Side-chain requirements of a minibinder against adenosylmethionine decarboxylase

A tryptophan on a β-strand marks one end of the site considered here on the target, adenosylmethionine decarboxylase from Bacteroidota. From there the surface runs across strands and an adjoining helix to loops near the chain's termini. All structures and binding outcomes described here are computed, and none has been measured in a laboratory.

Target sequence: MDKYISTKGIHYLLDLWNCNQKILNQPNTLLNILTTCSEKLDTQVVGKCFHQFQPQGVTGILLLAESHISIHTFPEYNYASIDFYLCSTDRDATEAITWIIDQLSSQKWHIKTLVRGVF

Starting binder sequence: GLSRAEIERIGEARLDDLNRRNEATLERLERAEPEGKITPKQYLRRAAAAVKSAFEMREPVLAVLRQ

Modelled complex:
């Protein structure tokens, strides 16, 4: 069995502060924003699950071919936490992630990049 | 010649070193964000390039270890 393998995953962890509060509590708008990312990644949506909490806040996941995007919003803090996972380095997430930042109108962002699948 | 065990020890240590160097590069890019020294687009392009380079540098070591 060959144990010396790298699967070349890349995981972006986004903390988006000072977002548009109204958008953060609109699950259909958030779904549309994340779905546009599938076009920018040249891939397809294979599943989705979104839930709106009381009194506010949305948690959602968009399952893409060989990737996923998840979001947790905190409208009371104008904040969104996003996981952006790619199963390979062949797709460039730059335009998709900058689209999310722009659409949420985030004025303060922090991104951490993790390499996944390294032996 | 080196034994199989010695080859694995050296190769795995090299992989660990390459991983630590890549993590340091990504951490340095991350620290540039709060100071306004880098835009989101600049950050993402540099981070993706660093990750791609890290995989390219690991592959020759992995190939030797798979022999």
């Amino acid at each position: 069995m060959d144990k010396y393998i790298s699967t070349k995953g890349i995981h972006y962890l986004l903390d988006l502060w000072n977002c548009n509060q109204k958008i953060l509590n609109q699950p259909n708008t958030l779904l549309n924003i994340l779905t546009t990312c599938s076009e920018k990644l040249d891939t397809q949506v294979v599943g989705k699950c979104f839930h709106q909490f009381q009194p506010q806040g949305v948690t959602g996941i968009l399952l893409l071919a060989e990737s996923h995007i998840s979001i947790h919003t905190f409208p009371e803090y104008n904040y969104a936490s996003i996981d952006f996972y790619l199963c390979s380095t062949d797709r460039d997430a730059t335009e998709a992630i900058t689209w999310i930042i722009d659409q949420l109108s985030s004025q303060k962002w922090h991104i951490k990049t993790l390499v996944r699948g390294v032996f | 010649g080196l034994s199989r065990a010695e080859i694995e020890r050296i190769g795995e240590a090299r992989l660990d070193d390459l991983n630590r160097r890549n993590e340091a590069t990504l951490e340095r890019l991350e620290r540039a964000e709060p100071e306004g020294k880098i835009t989101p687009k600049q950050y993402l392009r540099r981070a993706a390039a660093a990750v791609k380079s890290a995989f390219e540098m690991r592959e020759p070591v992995l190939a030797v270890l798979r022999q």

The 67-residue binder meets the target with two helices. Each step mutates the baseline, meaning the best design so far, and its mutations are carried forward only if predicted binding improves.

Step 1. E12F+P40L is predicted to bind much more weakly and is discarded. In the baseline, binder E12 hydrogen-bonds to target Y4 and lies against Y4 and F119, while binder P40 rests on target I101 and W109. The variant cannot be placed reliably on the target, and this step does not separate the two mutations.

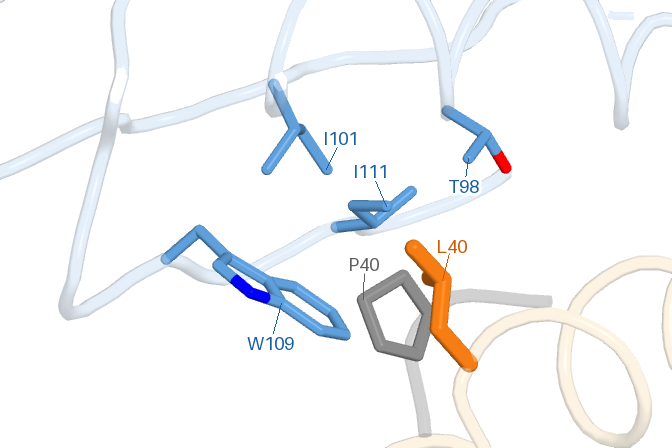
P40L beside target T98, I101, W109 and I111, with the old side chain gray, the new one orange and target residues blue. Throughout, dashed lines are the polar contacts of just the one model drawn; some don't hold up in repeat predictions, and the text doesn't count them.

Step 2. E33M leaves predicted binding essentially unchanged and is not kept. Like the glutamate, methionine on the binder's first helix lies against target W109, H110 and I111, but it cannot keep the hydrogen bond to the I111 backbone. That bond may be dispensable, or offset by gains such as a salt bridge from binder E30 to target K112.

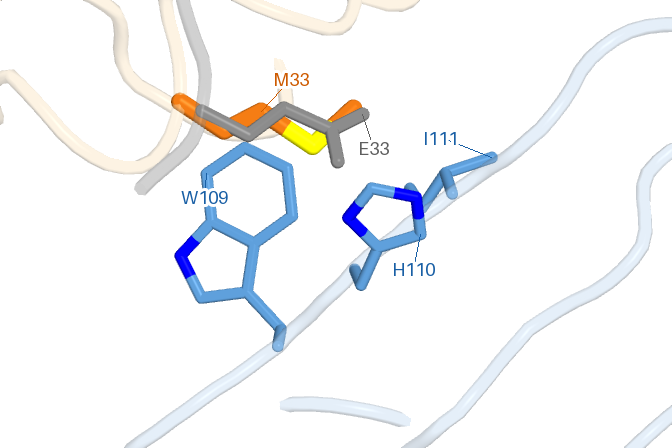
E33M beside target W109, H110 and I111.

Step 3. Y43H+R45K is predicted to be very harmful, so the baseline stands. Binder Y43, on the second helix, contacts target W109 and I111 and hydrogen-bonds to the I111 and T113 backbone and the T113 side chain. Binder R45 only grazes target T94. No dependable complex emerges for the variant. Histidine may be too short to reach the strand, although the lysine's effect is not separated.

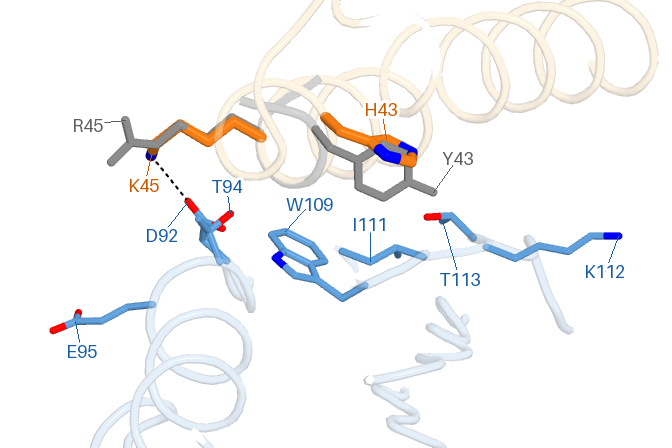
Y43H+R45K with target T94, E95, W109, I111 and T113.

Step 4. With E30D+A48I, predicted binding is greatly reduced, and both are dropped. Binder E30 hydrogen-bonds to target H110 and leans on H110 and K112, which the shorter aspartate scarcely reaches. Isoleucine at binder position 48 adds bulk yet only brushes target Y12, D92, A93 and T94. Either lost reach or a nonpolar group in a largely polar patch could be responsible.

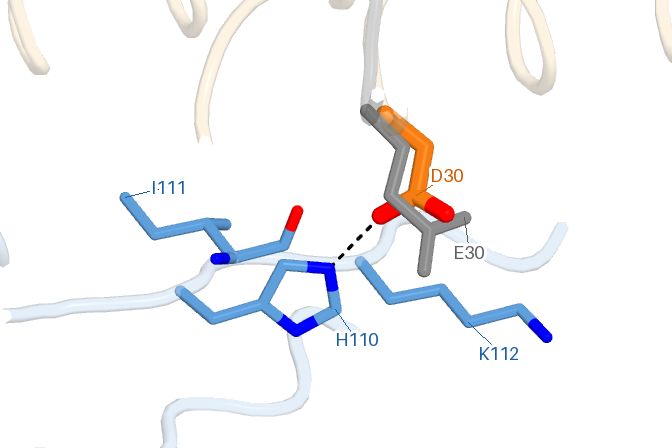
E30D beside target H110, I111 and K112.

Step 5. K41R+A48N is predicted to bind more tightly and becomes the baseline. On the second helix, R41 preserves the salt bridge to target E95 but gives up contact with T94. Where alanine hardly met the target, N48 hydrogen-bonds to its Y12, D92 and T94. An amide plausibly suits this polar patch, but neither mutation is isolated, and salt bridges also appear from binder E30 and E59 to target K112 and K8, respectively.

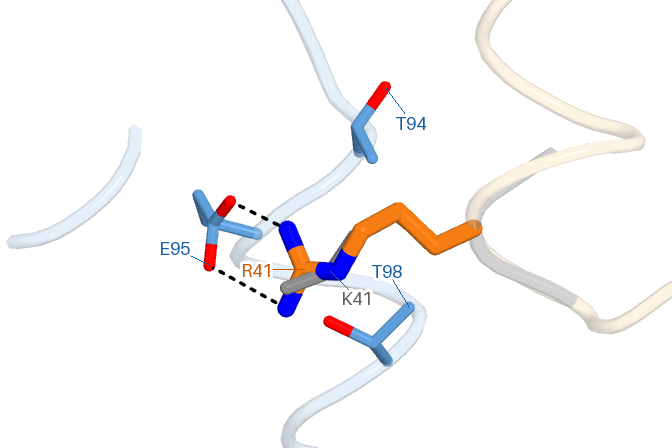
K41R beside target T94, E95 and T98.

Step 6. V51A is predicted to be harmless but brings no gain, so valine stays. The smaller side chain on the second helix keeps contact with target I10 and loses V115. Binder A47 and F55 meanwhile settle against target T113 and I10, respectively, which may compensate.

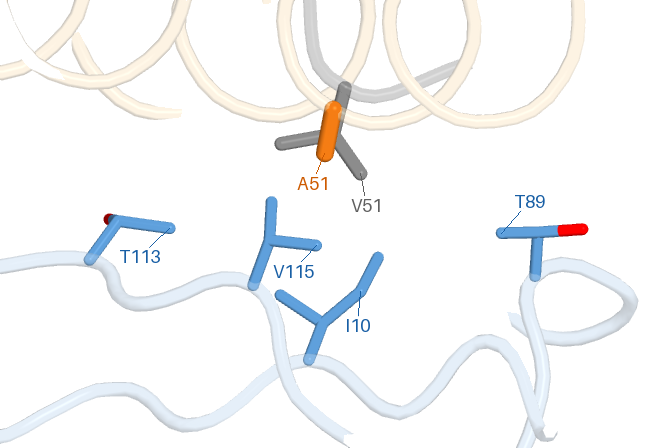
V51A among target I10, T89, T113 and V115.

Step 7. N22V+A54F improves predicted binding, and both are carried forward. Binder A54 has no persistent partner, whereas F54 reaches target V115 and V118. On the first helix, N22 skims target V115, and V22 makes no lasting contact in this model. Covering nonpolar valines with an aromatic ring is the likelier source of the gain, though V22 could contribute.

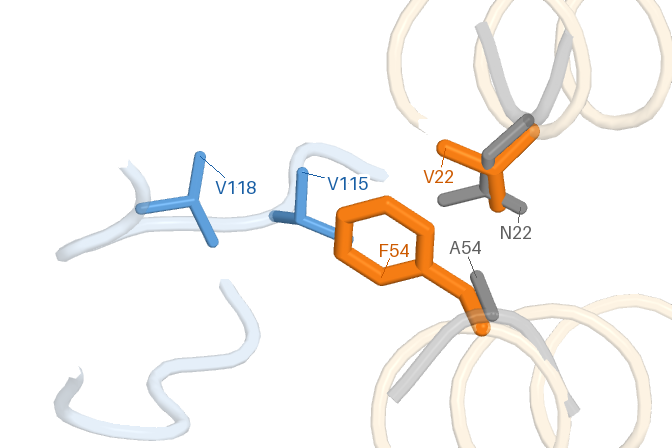
N22V+A54F with target V115 and V118.

Step 8. E30L+Y43I is predicted to bind far more weakly and is rejected. The mutations remove the groups through which binder E30 bonds to target H110 and K112, and binder Y43 to target I111 and T113. The variant's placement is uncertain, but aliphatic side chains cannot replace these polar links, which probably matters along this strand.

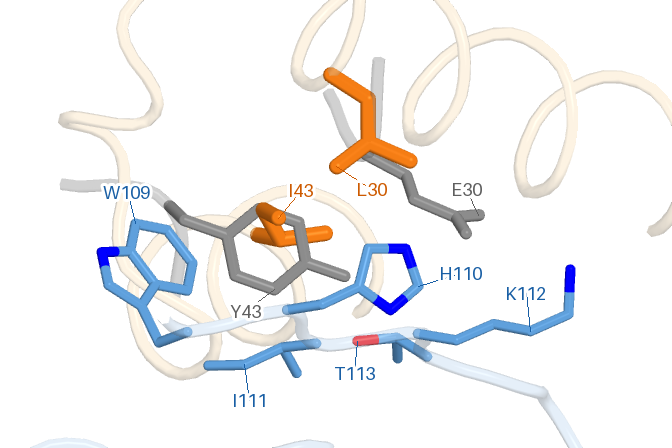
E30L+Y43I overlaid on the earlier design's pose, with target W109, H110, I111, K112 and T113.

Step 9. L44E sharply reduces predicted binding, and leucine is retained. From the second helix, L44 nestles among target Y12, T94, I97 and I111. The glutamate variant has no trustworthy bound arrangement, presumably because burying a charge in this mostly nonpolar hollow is costly.

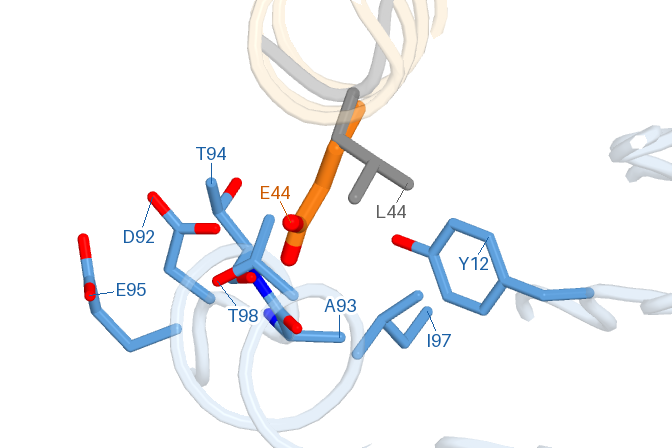
L44E overlaid on the earlier design's pose, near target Y12, T94, E95 and I97.

Step 10. V51A, now on the baseline containing F54, again leaves predicted binding about the same and is not adopted. Alanine still touches target I10 and releases V115, while binder A47 again meets target T113. Valine's extra bulk appears unnecessary in either background.

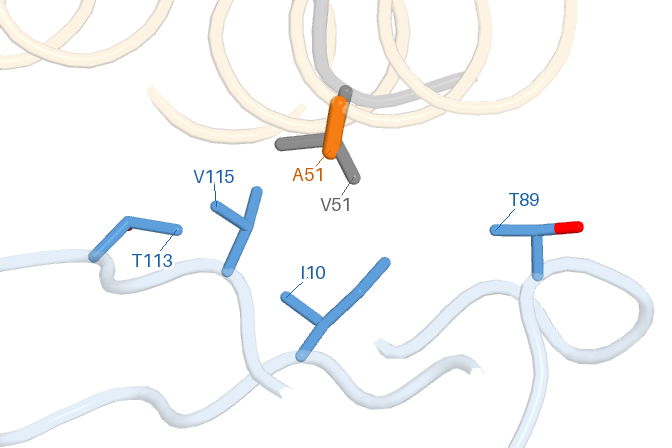
V51A beside target I10, T89, T113 and V115.

Step 11. Y43F is predicted to bind more weakly, so tyrosine remains. The ring still lies against target W109 and I111, but the hydrogen bonds to I111 and T113 disappear with the hydroxyl. Binder E30 and E33 also lose their respective bonds to target H110 and I111. Since only the hydroxyl is removed, it seems to secure the binder along this strand.

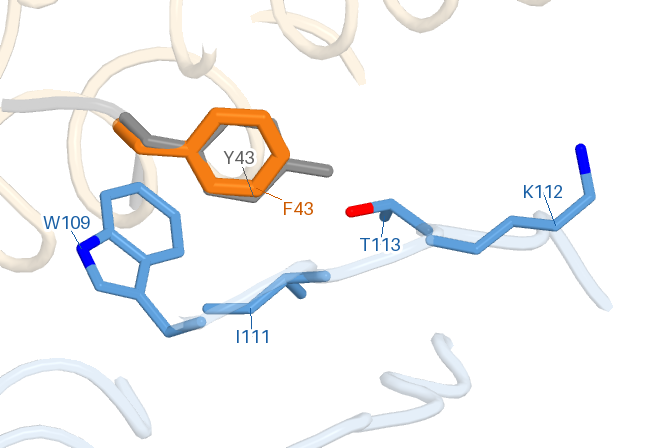
Y43F beside target W109, I111, K112 and T113.

Step 12. L26Y+L44F is predicted to be strongly harmful and is set aside. On the first helix, Y26 keeps the leucine's contact with target T113 and adds V115, while binder F44 has the same partners as L44. Binder E30, however, loses its bonds to target H110 and K112. Either ring might wedge the surfaces out of register.

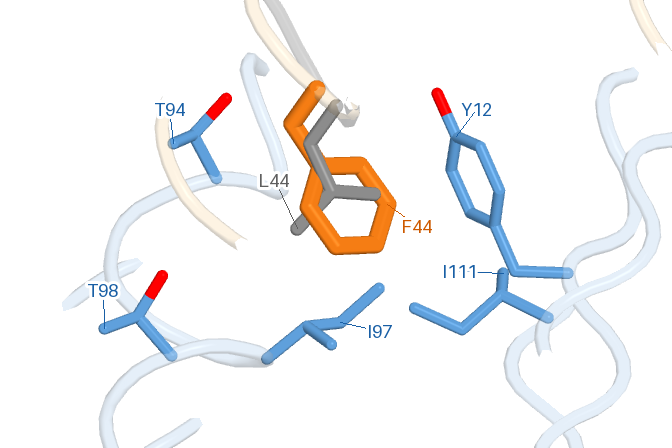
L44F among target Y12, T94, I97, T98 and I111.

Step 13. With L26W alone, predicted binding is greatly reduced, and the baseline holds. Tryptophan extends the contact from target T113 to L114 and V115, while binder E30 loses its hydrogen bond to target H110. These contacts do not fully explain so large an effect, but poor accommodation of a large ring would also fit step 12.

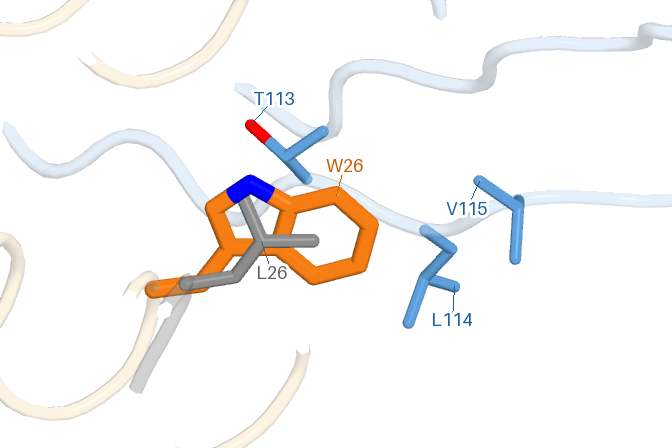
L26W beside target T113, L114 and V115.

Step 14. P40L alone is predicted to be helpful and joins the baseline. Near the start of the second helix, leucine keeps contact with target W109 and exchanges I101 for T98. Binder R41 now lies against target T94 and T98, and binder E33 trades its packing on target W109 and H110 for a hydrogen bond to W109. Leucine may seat this end better against the target's helix. The result points to E12F as the problem in step 1, although the background differs.

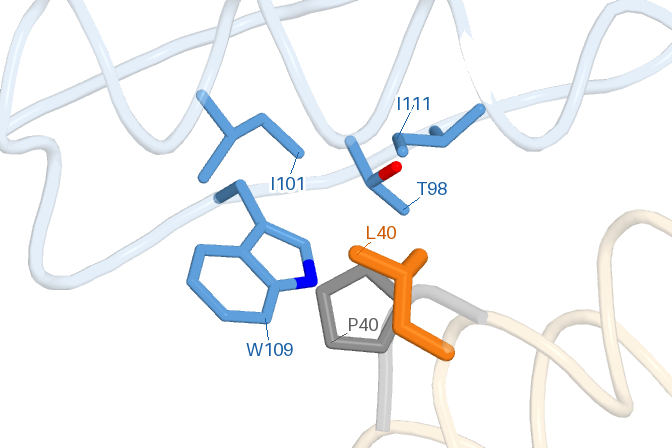
P40L beside target T98, I101, W109 and I111.

Step 15. L26N+L65I is predicted to bind much more weakly and is not kept. Binder L26 covers target T113, and binder L65, late in the second helix, rests on target Y4. With no reliable model of the variant complex, the cause could be polarity at position 26, altered branching at 65, or both.

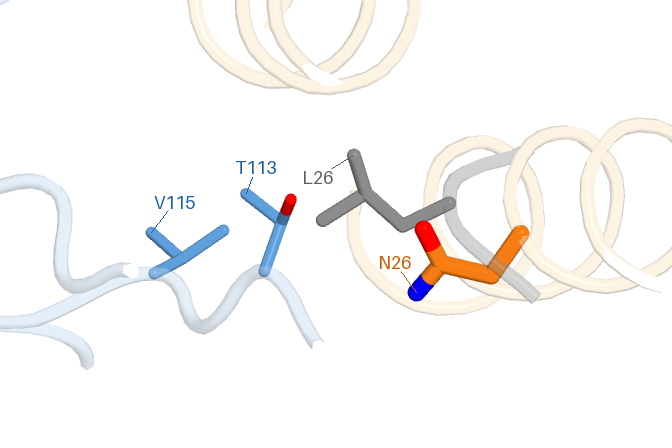
L26N overlaid on the earlier design's pose, with target T113 and V115.

Step 16. N48Y+V51I is predicted to be very harmful and is discarded. In this baseline, binder N48 hydrogen-bonds to the backbone of target T89 and touches D92, while binder V51 sits among target I10, T89 and V115. The variant finds no convincing position. Both mutations add bulk, so crowding is plausible, as is the loss of the amide's bond.

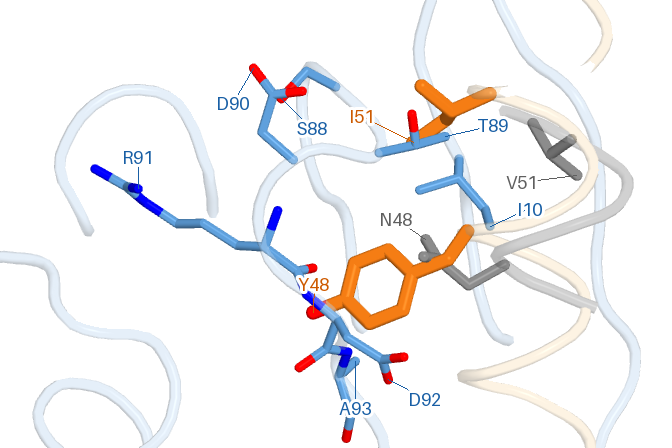
N48Y+V51I overlaid on the earlier design's pose, near target I10, T89 and D92.

The best design overall is that of step 14, N22V+P40L+K41R+A48N+A54F, which is predicted to bind much more tightly than the starting binder.

Final binder sequence: GLSRAEIERIGEARLDDLNRRVEATLERLERAEPEGKITLRQYLRRANAAVKSFFEMREPVLAVLRQ

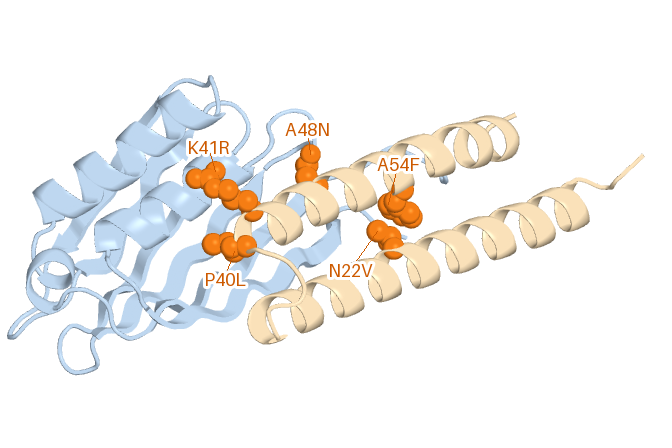
The whole final complex, with the target pale blue, the binder pale orange and side chains that differ from the start as orange spheres.

The predictions favor an interface centered on the binder's second helix, with tyrosine at 43 offering its hydroxyl to target I111 and T113, and leucine at 44 filling the hollow by target Y12 and I97. They also favor leucine at 40 against target T98 and W109. Arginine at 41 opposite target E95, asparagine at 48 near target T89 and D92, and phenylalanine at 54 with valine at 22, both on target V115 in the final model, are supported only as paired mutations. On the first helix, the preferred residues are leucine at 26 over target T113 and a glutamate at 30 long enough to reach target H110 and K112. Binder position 33 tolerates methionine, and 51 tolerates alanine.

The predictions disfavor a negative charge at binder position 44, removal of the hydroxyl at 43 and tryptophan at 26. Less certainly, because the evidence comes from pairs, they argue against phenylalanine at 12, a shorter or nonpolar residue at 30, and bulky side chains at 48.